# Substitutions in a minibinder against a Vibrio TusA family sulfurtransferase

The binder covers a mixed surface on its target, a sulfurtransferase TusA family protein from Vibrio. On one side, the N-terminal strand and a neighbouring helix form a largely nonpolar patch. On the other lies a stretch of loop and helix rich in aspartate.

Target sequence: MELNLQAYRCPSAMTQARLAITMAHSSNESLWLHSIEPMLEHHIKAYLASEYPNATLTVFMAKEITEAMQDEWLSDDSLFDEDDLDGATVQCLYCISCR

Starting binder: SKVARLARTVGTHQKMIDDFAASPTLQKAKTLVTEVDSTIKKAKKFVVPSSEKRALIKLIKMLKKQLQFGQNQKEILEEMQ

Modelled complex:
């Protein structure tokens, strides 16, 4: 399962991640999350430690957010708002392996 | 104004999202999708003074994010069945 959360910051990013993790666990499949939220990794780790201790979180990819990436994301047809980019410096792809 | 009323509606949708986060259900996700989609369709037809045009564009972007949030949760909850 793959979910793009890049337009969302916490808490709504974690709200979506939590439900997706529950579904991936029930289906015995991996979850791929795209995010720019710096706090999301910490929140996911805490959630897995509490509810799914056998699940693992891997940072599969992380790259610096460039000005060109921001300009592309801020186009009129995108979901991104300038406020969404505040404090975001890294674009990440997470893999959650739920047994 | 139309823009001010729209901003209040976006706030109402945010409260629905907060309620969903506290107690997720498929019906809450369906209701959110229906109400946000209806609001977007109305808002796209608004004719506003030039001084309000940037505010309208921003509110429509916020509505589109709220819609995608609801659609994501609806899809997940339907698969969990």
């Amino acid at each position: 399962m793959e979910l793009n959360l890049q337009a969302y910051r916490c808490p709504s990013a974690m709200t979506q991640a939590r439900l997706a993790i529950t579904m991936a666990h029930s289906s015995n499949e991996s979850l791929w999350l795209h995010s720019i939220e710096p706090m999301l990794e910490h929140h996911i780790k805490a959630y897995l430690a509490s509810e799914y201790p056998n699940a693992t979180l891997t940072v599969f990819m992380a790259k610096e957010i460039t000005e060109a990436m921001q300009d592309e994301w801020l186009s009129d047809d995108s979901l991104f708002d300038e406020d969404d980019l505040d404090g975001a410096t890294v674009q990440c792809l997470y893999c959650i392996s739920c047994r | 104004s139309k823009v001010a009323r729209l901003a209040r509606t976006v706030g109402t949708h945010q409260k629905m999202i907060d309620d969903f986060a506290a107690s997720p259900t498929l019906q809450k996700a369906k209701t959110l999708v229906t109400e946000v989609d209806s609001t977007i369709k109305k808002a796209k037809k608004f004719v506003v003074p030039s001084s309000e045009k940037r505010a309208l564009i921003k509110l429509i972007k916020m509505l589109k994010k709220q819609l995608q949030f609801g659609q994501n949760q609806k899809e997940i909850l339907e698969e969990m069945q």

The binder's third helix spans this surface, with K58, K61 and K65 at the acidic end, F69 in the middle, and I76, L77 and M80 on the nonpolar patch. All structures and effects here are computed, with each outcome decided by prediction rather than assay. Each variant is compared with its parent, the best design so far.

## F20Q/F69Q

F20Q/F69Q on the binder: predicted binding sharply down against the parent. Both phenylalanines rest on target T15, and F69 also meets target Y8, S12 and Q16. With glutamines, the binder cannot be placed reliably. Lost aromatic packing is a likely cause, though neither site is tested alone.

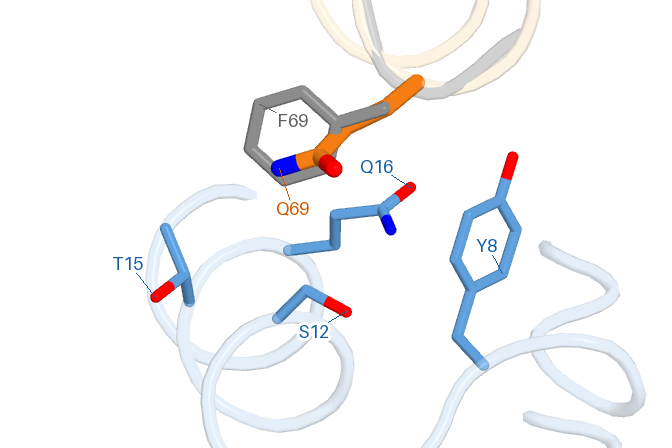
Binder substitution F69Q, with the old side chain gray, the new one orange, and target Y8, S12, T15 and Q16 blue. Only one of the repeated predictions is pictured each time, with dashes for its possible hydrogen bonds; the discussion ignores those that don't recur across predictions.

## A21V/Q68L

A21V/Q68L yields a binder predicted to grip the target more firmly than the parent. On the first helix, valine keeps alanine's contact with target T15 and offers more nonpolar surface. Binder position 68 shifts from target L79 to Y8. Elsewhere, binder K64 gains target L79 and binder L77 gains target M23, while binder F69 loses some packing and binder N72 its hydrogen bond to target Q16. Either substitution may help, and both carry forward.

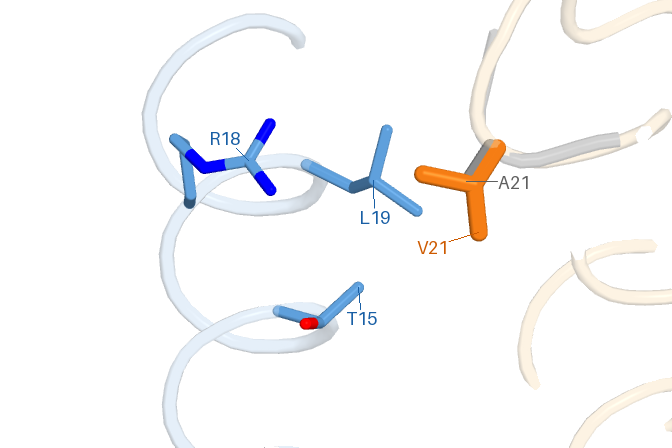
Binder substitution A21V beside target T15, R18 and L19.

## K58N/K61L

Predicted affinity class for K58N/K61L: severely compromised. In the parent, K58 forms salt bridges with target D81 and D83, and K61 donates a hydrogen bond to the backbone of target F80. No dependable complex emerges, plausibly because these neutral replacements cannot complement the acidic stretch.

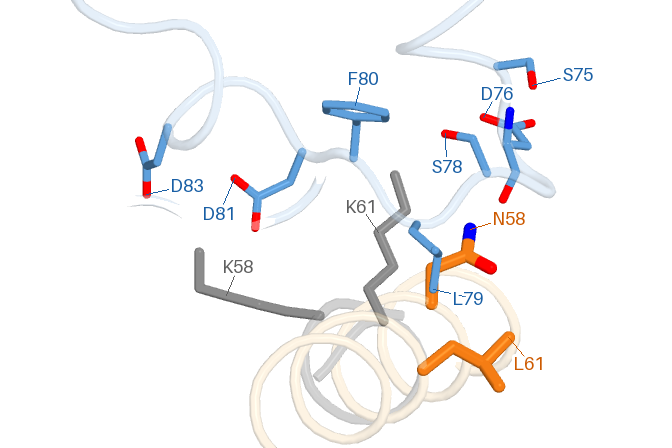
Binder substitutions K58N/K61L near target S75, F80, D81 and D83.

## L68K/F69R

L68K/F69R in the binder is expected to lower affinity greatly. The parent's L68 lies against target Y8, while its F69 meets target Q16 and makes a backbone hydrogen bond to Y8. The variant's placement is uncertain. Positive charges may be costly to shield from water in the middle of the interface.

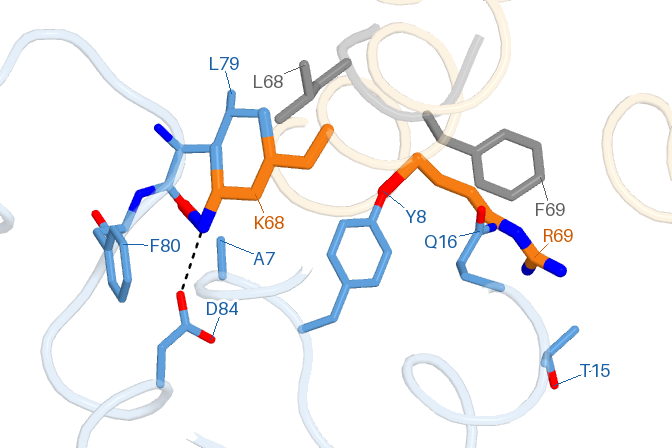
Binder substitutions L68K/F69R among target Y8, T15, Q16 and L79.

## N72H/I76R

On this prediction, N72H/I76R would make binding much weaker. Binder N72 touches target L3, and binder I76 sits against target M1 and M23. The variant has no convincing docked arrangement. Arginine seems poorly suited to the methionines, though the histidine ring may also interfere.

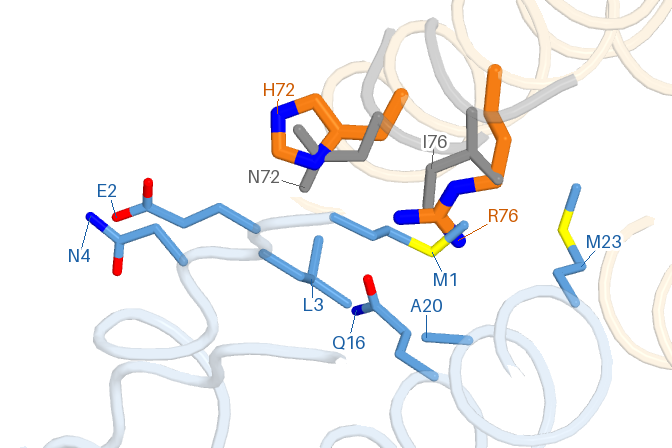
Binder substitutions N72H/I76R facing target M1, L3, N4 and M23.

## K64Y/N72T

K64Y/N72T on the binder: modelled binding far below the parent's. The original side chains contact target L79 and L3, respectively, but their replacements cannot be located with confidence. Tyrosine removes a charge near the acidic loop, and branched threonine may fit poorly against the target strand.

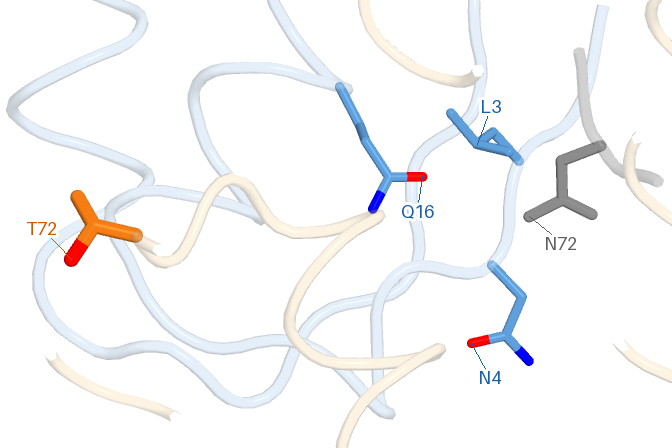
Binder substitution N72T with target L3, N4 and Q16.

## K61I/L68E

K61I/L68E yields a binder predicted to hold the target less firmly. Isoleucine cannot replace the lysine's hydrogen bond to the backbone of target F80 and only grazes that loop. Binder E68 lies on target L79 instead of Y8, which may bring an unwelcome negative charge toward the aspartates.

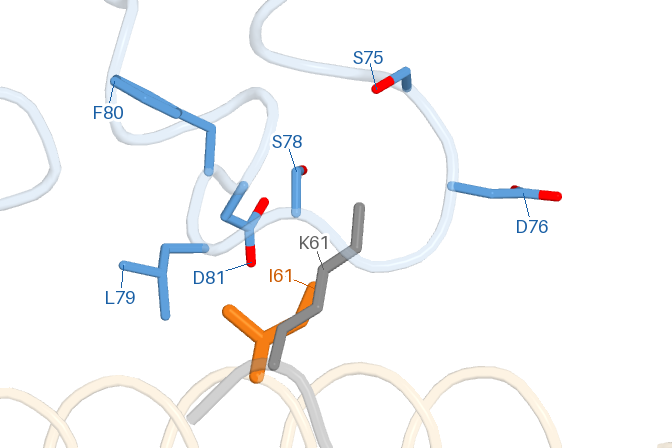
Binder substitution K61I alongside target S78, L79, F80 and D81.

## L77M

Computed affinity class for L77M: severely compromised. Leucine rests on target M23, and methionine leaves the binding mode unresolved. Both are nonpolar, so shape or flexibility may matter, but the contacts do not explain so large a loss.

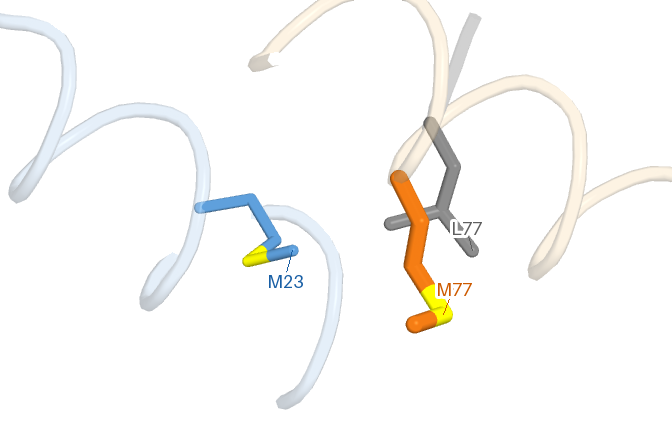
Binder substitution L77M next to target M23.

## V21I/I76F

V21I/I76F in the binder is expected to lower affinity. Binder I21 still meets target T15, and binder F76 adds target L3 and A20 to the existing contacts with M1 and M23. Binder K61 and F69 also gain contacts. These additions do not account for the decline, although the bulkier side chains might strain the fit.

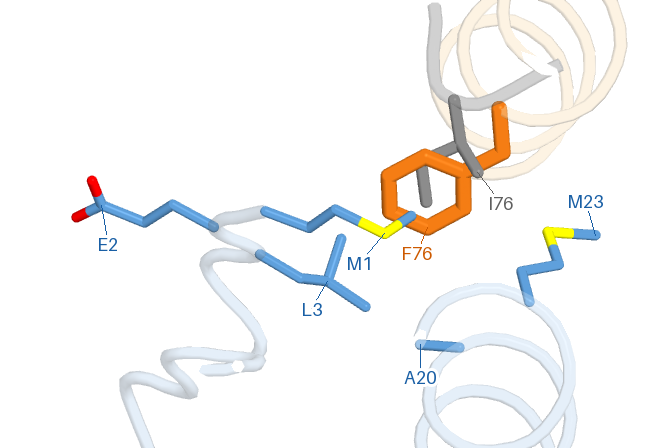
Binder substitution I76F against target M1, L3, A20 and M23.

## K61R/K65Y

On this prediction, K61R/K65Y would make binding far weaker. The parent's K65 lies along target Y8 and L79 and pairs with D84, while its K61 bonds to the backbone of target F80. No trustworthy complex results. Arginine preserves the charge at 61, so the salt bridge that tyrosine cannot make is the likelier cause, though this is not isolated.

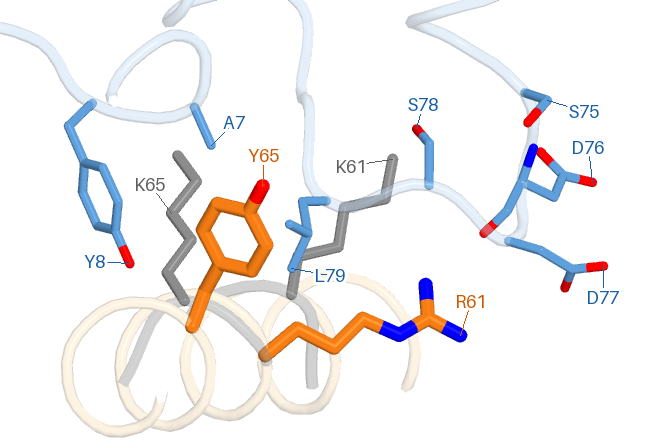
Binder substitutions K61R/K65Y near target A7, Y8, S75 and L79.

## Q73F

Q73F on the binder: predicted binding up against the parent. Glutamine only brushes the target helix, whereas phenylalanine settles against target Q16, L19, A20 and M23. Binder M80 also picks up target M1. The ring appears to fill an underused nonpolar space, and this variant becomes the parent.

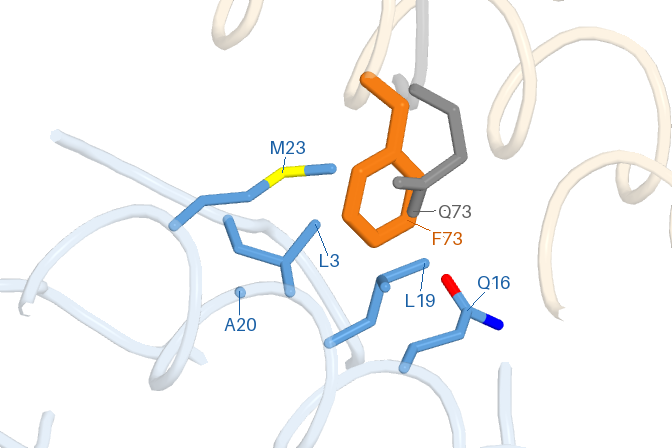
Binder substitution Q73F among target L3, Q16, L19, A20 and M23.

## V21L/M80I

V21L/M80I yields a binder with a much looser predicted grip. In the parent, V21 touches target T15 and M80 spans target M1 and M23. The variant's position is poorly defined. Isoleucine may lack methionine's reach, or leucine may crowd the contact at T15.

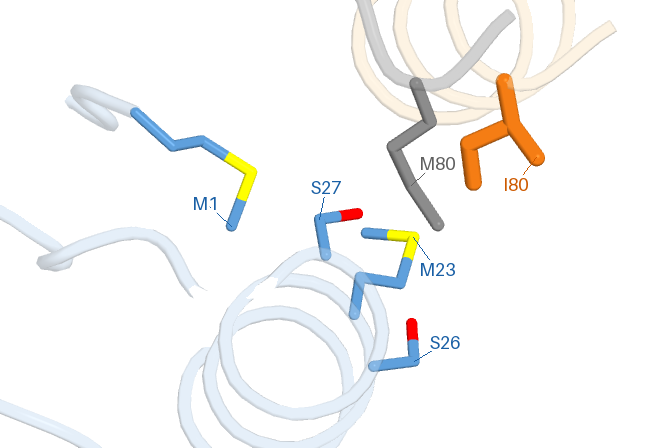
Binder substitution M80I with target M1, M23, S26 and S27.

## P24L

Predicted affinity class for P24L: severely compromised. This proline sits in a binder loop, against target L19 and M23. Leucine is also nonpolar, yet gives no reliable docking, suggesting that proline's compact ring or backbone constraint matters.

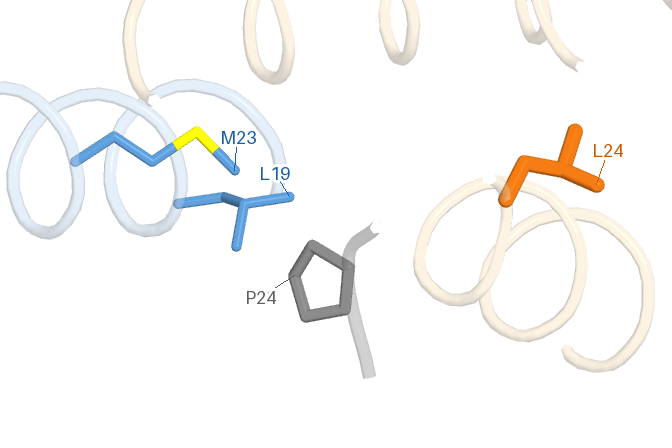
Binder substitution P24L beside target L19 and M23.

## P24T

P24T in the binder is expected to reduce affinity steeply. A small polar residue replaces the ring that meets target L19 and M23, and the complex is again uncertain. Excess bulk therefore seems a weaker explanation than the loss of proline's particular geometry.

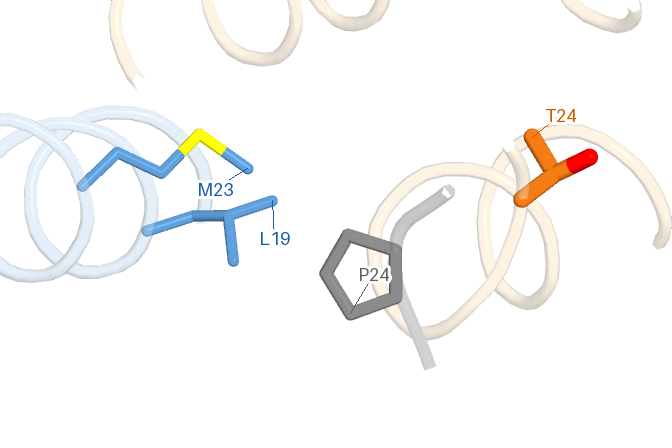
Binder substitution P24T beside target L19 and M23.

## K64L/F73L

On this prediction, K64L/F73L would make binding much weaker. Binder L64 keeps the contact with target L79 but loses lysine's hydrogen bond to the backbone of target D77. Binder L73 retains target L19 while giving up Q16, A20 and M23, and binder M80 loses target M1. Renewed salt bridges from binder K58 apparently cannot compensate.

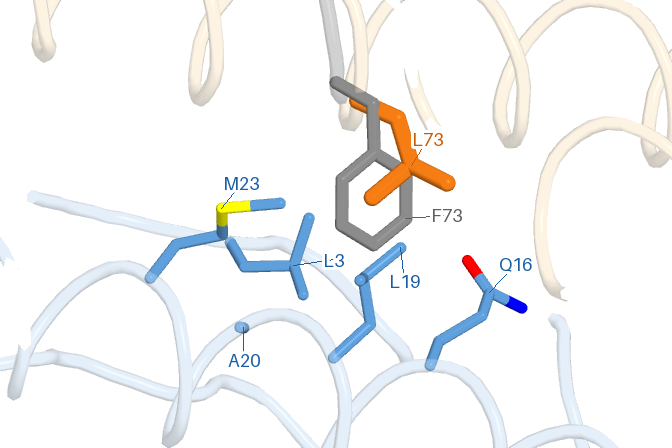
Binder substitution F73L facing target Q16, L19, A20 and M23.

## L68A/N72Q

L68A/N72Q on the binder: computed binding up against the parent. Alanine gives up most of the contact with target Y8. Glutamine, a methylene longer than asparagine, keeps target L3 and reaches N4, hydrogen bonding to its backbone. Binder K58 gains a salt bridge to target D81, and binder K65 a bond to the backbone of target A7. The added reach plausibly helps, though alanine may also let the helix settle. Both substitutions carry forward.

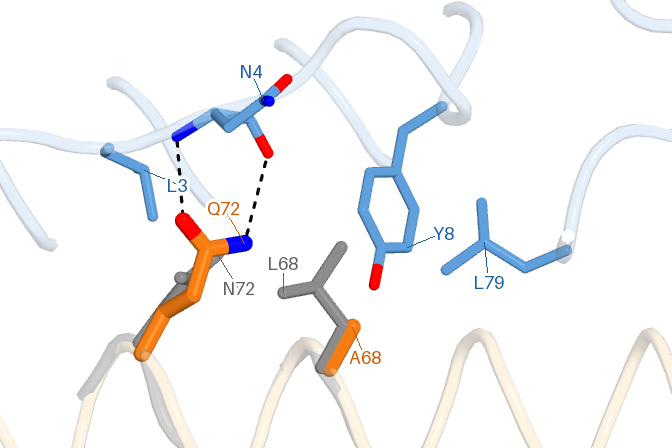
Binder substitutions L68A/N72Q with target L3, N4, Y8 and L79.

## F73L/L77M

F73L/L77M yields a binder predicted to grip far less firmly. The parent's F73 contacts target L3, Q16, L19, A20 and M23, of which leucine keeps only L19. Binder M77 still meets target M23. Binder P24, K64 and Q72 lose packing, while A68 gains some. The missing ring is a likely cause, but L77M was also damaging alone in an earlier parent.

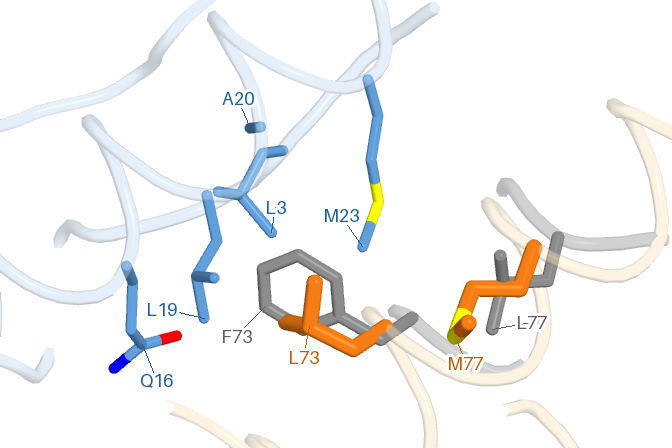
Binder substitutions F73L/L77M near target L3, Q16, L19, A20 and M23.

## What this target wants from a binder

The best design is A21V/Q68A/N72Q/Q73F relative to the start. It is predicted to bind far better, with a confidently modelled interface.

Final binder: SKVARLARTVGTHQKMIDDFVASPTLQKAKTLVTEVDSTIKKAKKFVVPSSEKRALIKLIKMLKKQLAFGQQFKEILEEMQ

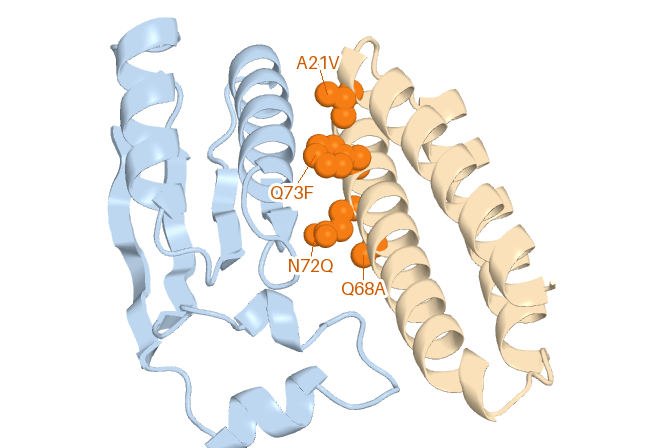
The final complex, with the target pale blue, the binder pale orange, and side chains that differ from the start as orange spheres.

On the nonpolar patch, the predictions favor phenylalanine at binder position 73, the only gain traced to a single substitution. Around it they favor keeping binder I76, L77, M80 and the loop residue P24, all against target M23. Shape appears to count, since even variants with nonpolar replacements here fare worse.

At the acidic end, they favor lysines at binder positions 58, 61, 64 and 65, which supply salt bridges to target D81 and D84 and hydrogen bonds to loop backbone. Between these regions, they favor binder F20 and F69 against the target helix, valine at 21, an uncharged residue at 68, and glutamine at 72 to reach the strand backbone. These preferences rest on paired substitutions and are less certain individually.

The changes to avoid, on these predictions, are removing the lysines, adding charge at binder positions 68, 69 or 76, replacing the loop proline, and trading the interface phenylalanines for smaller or polar side chains.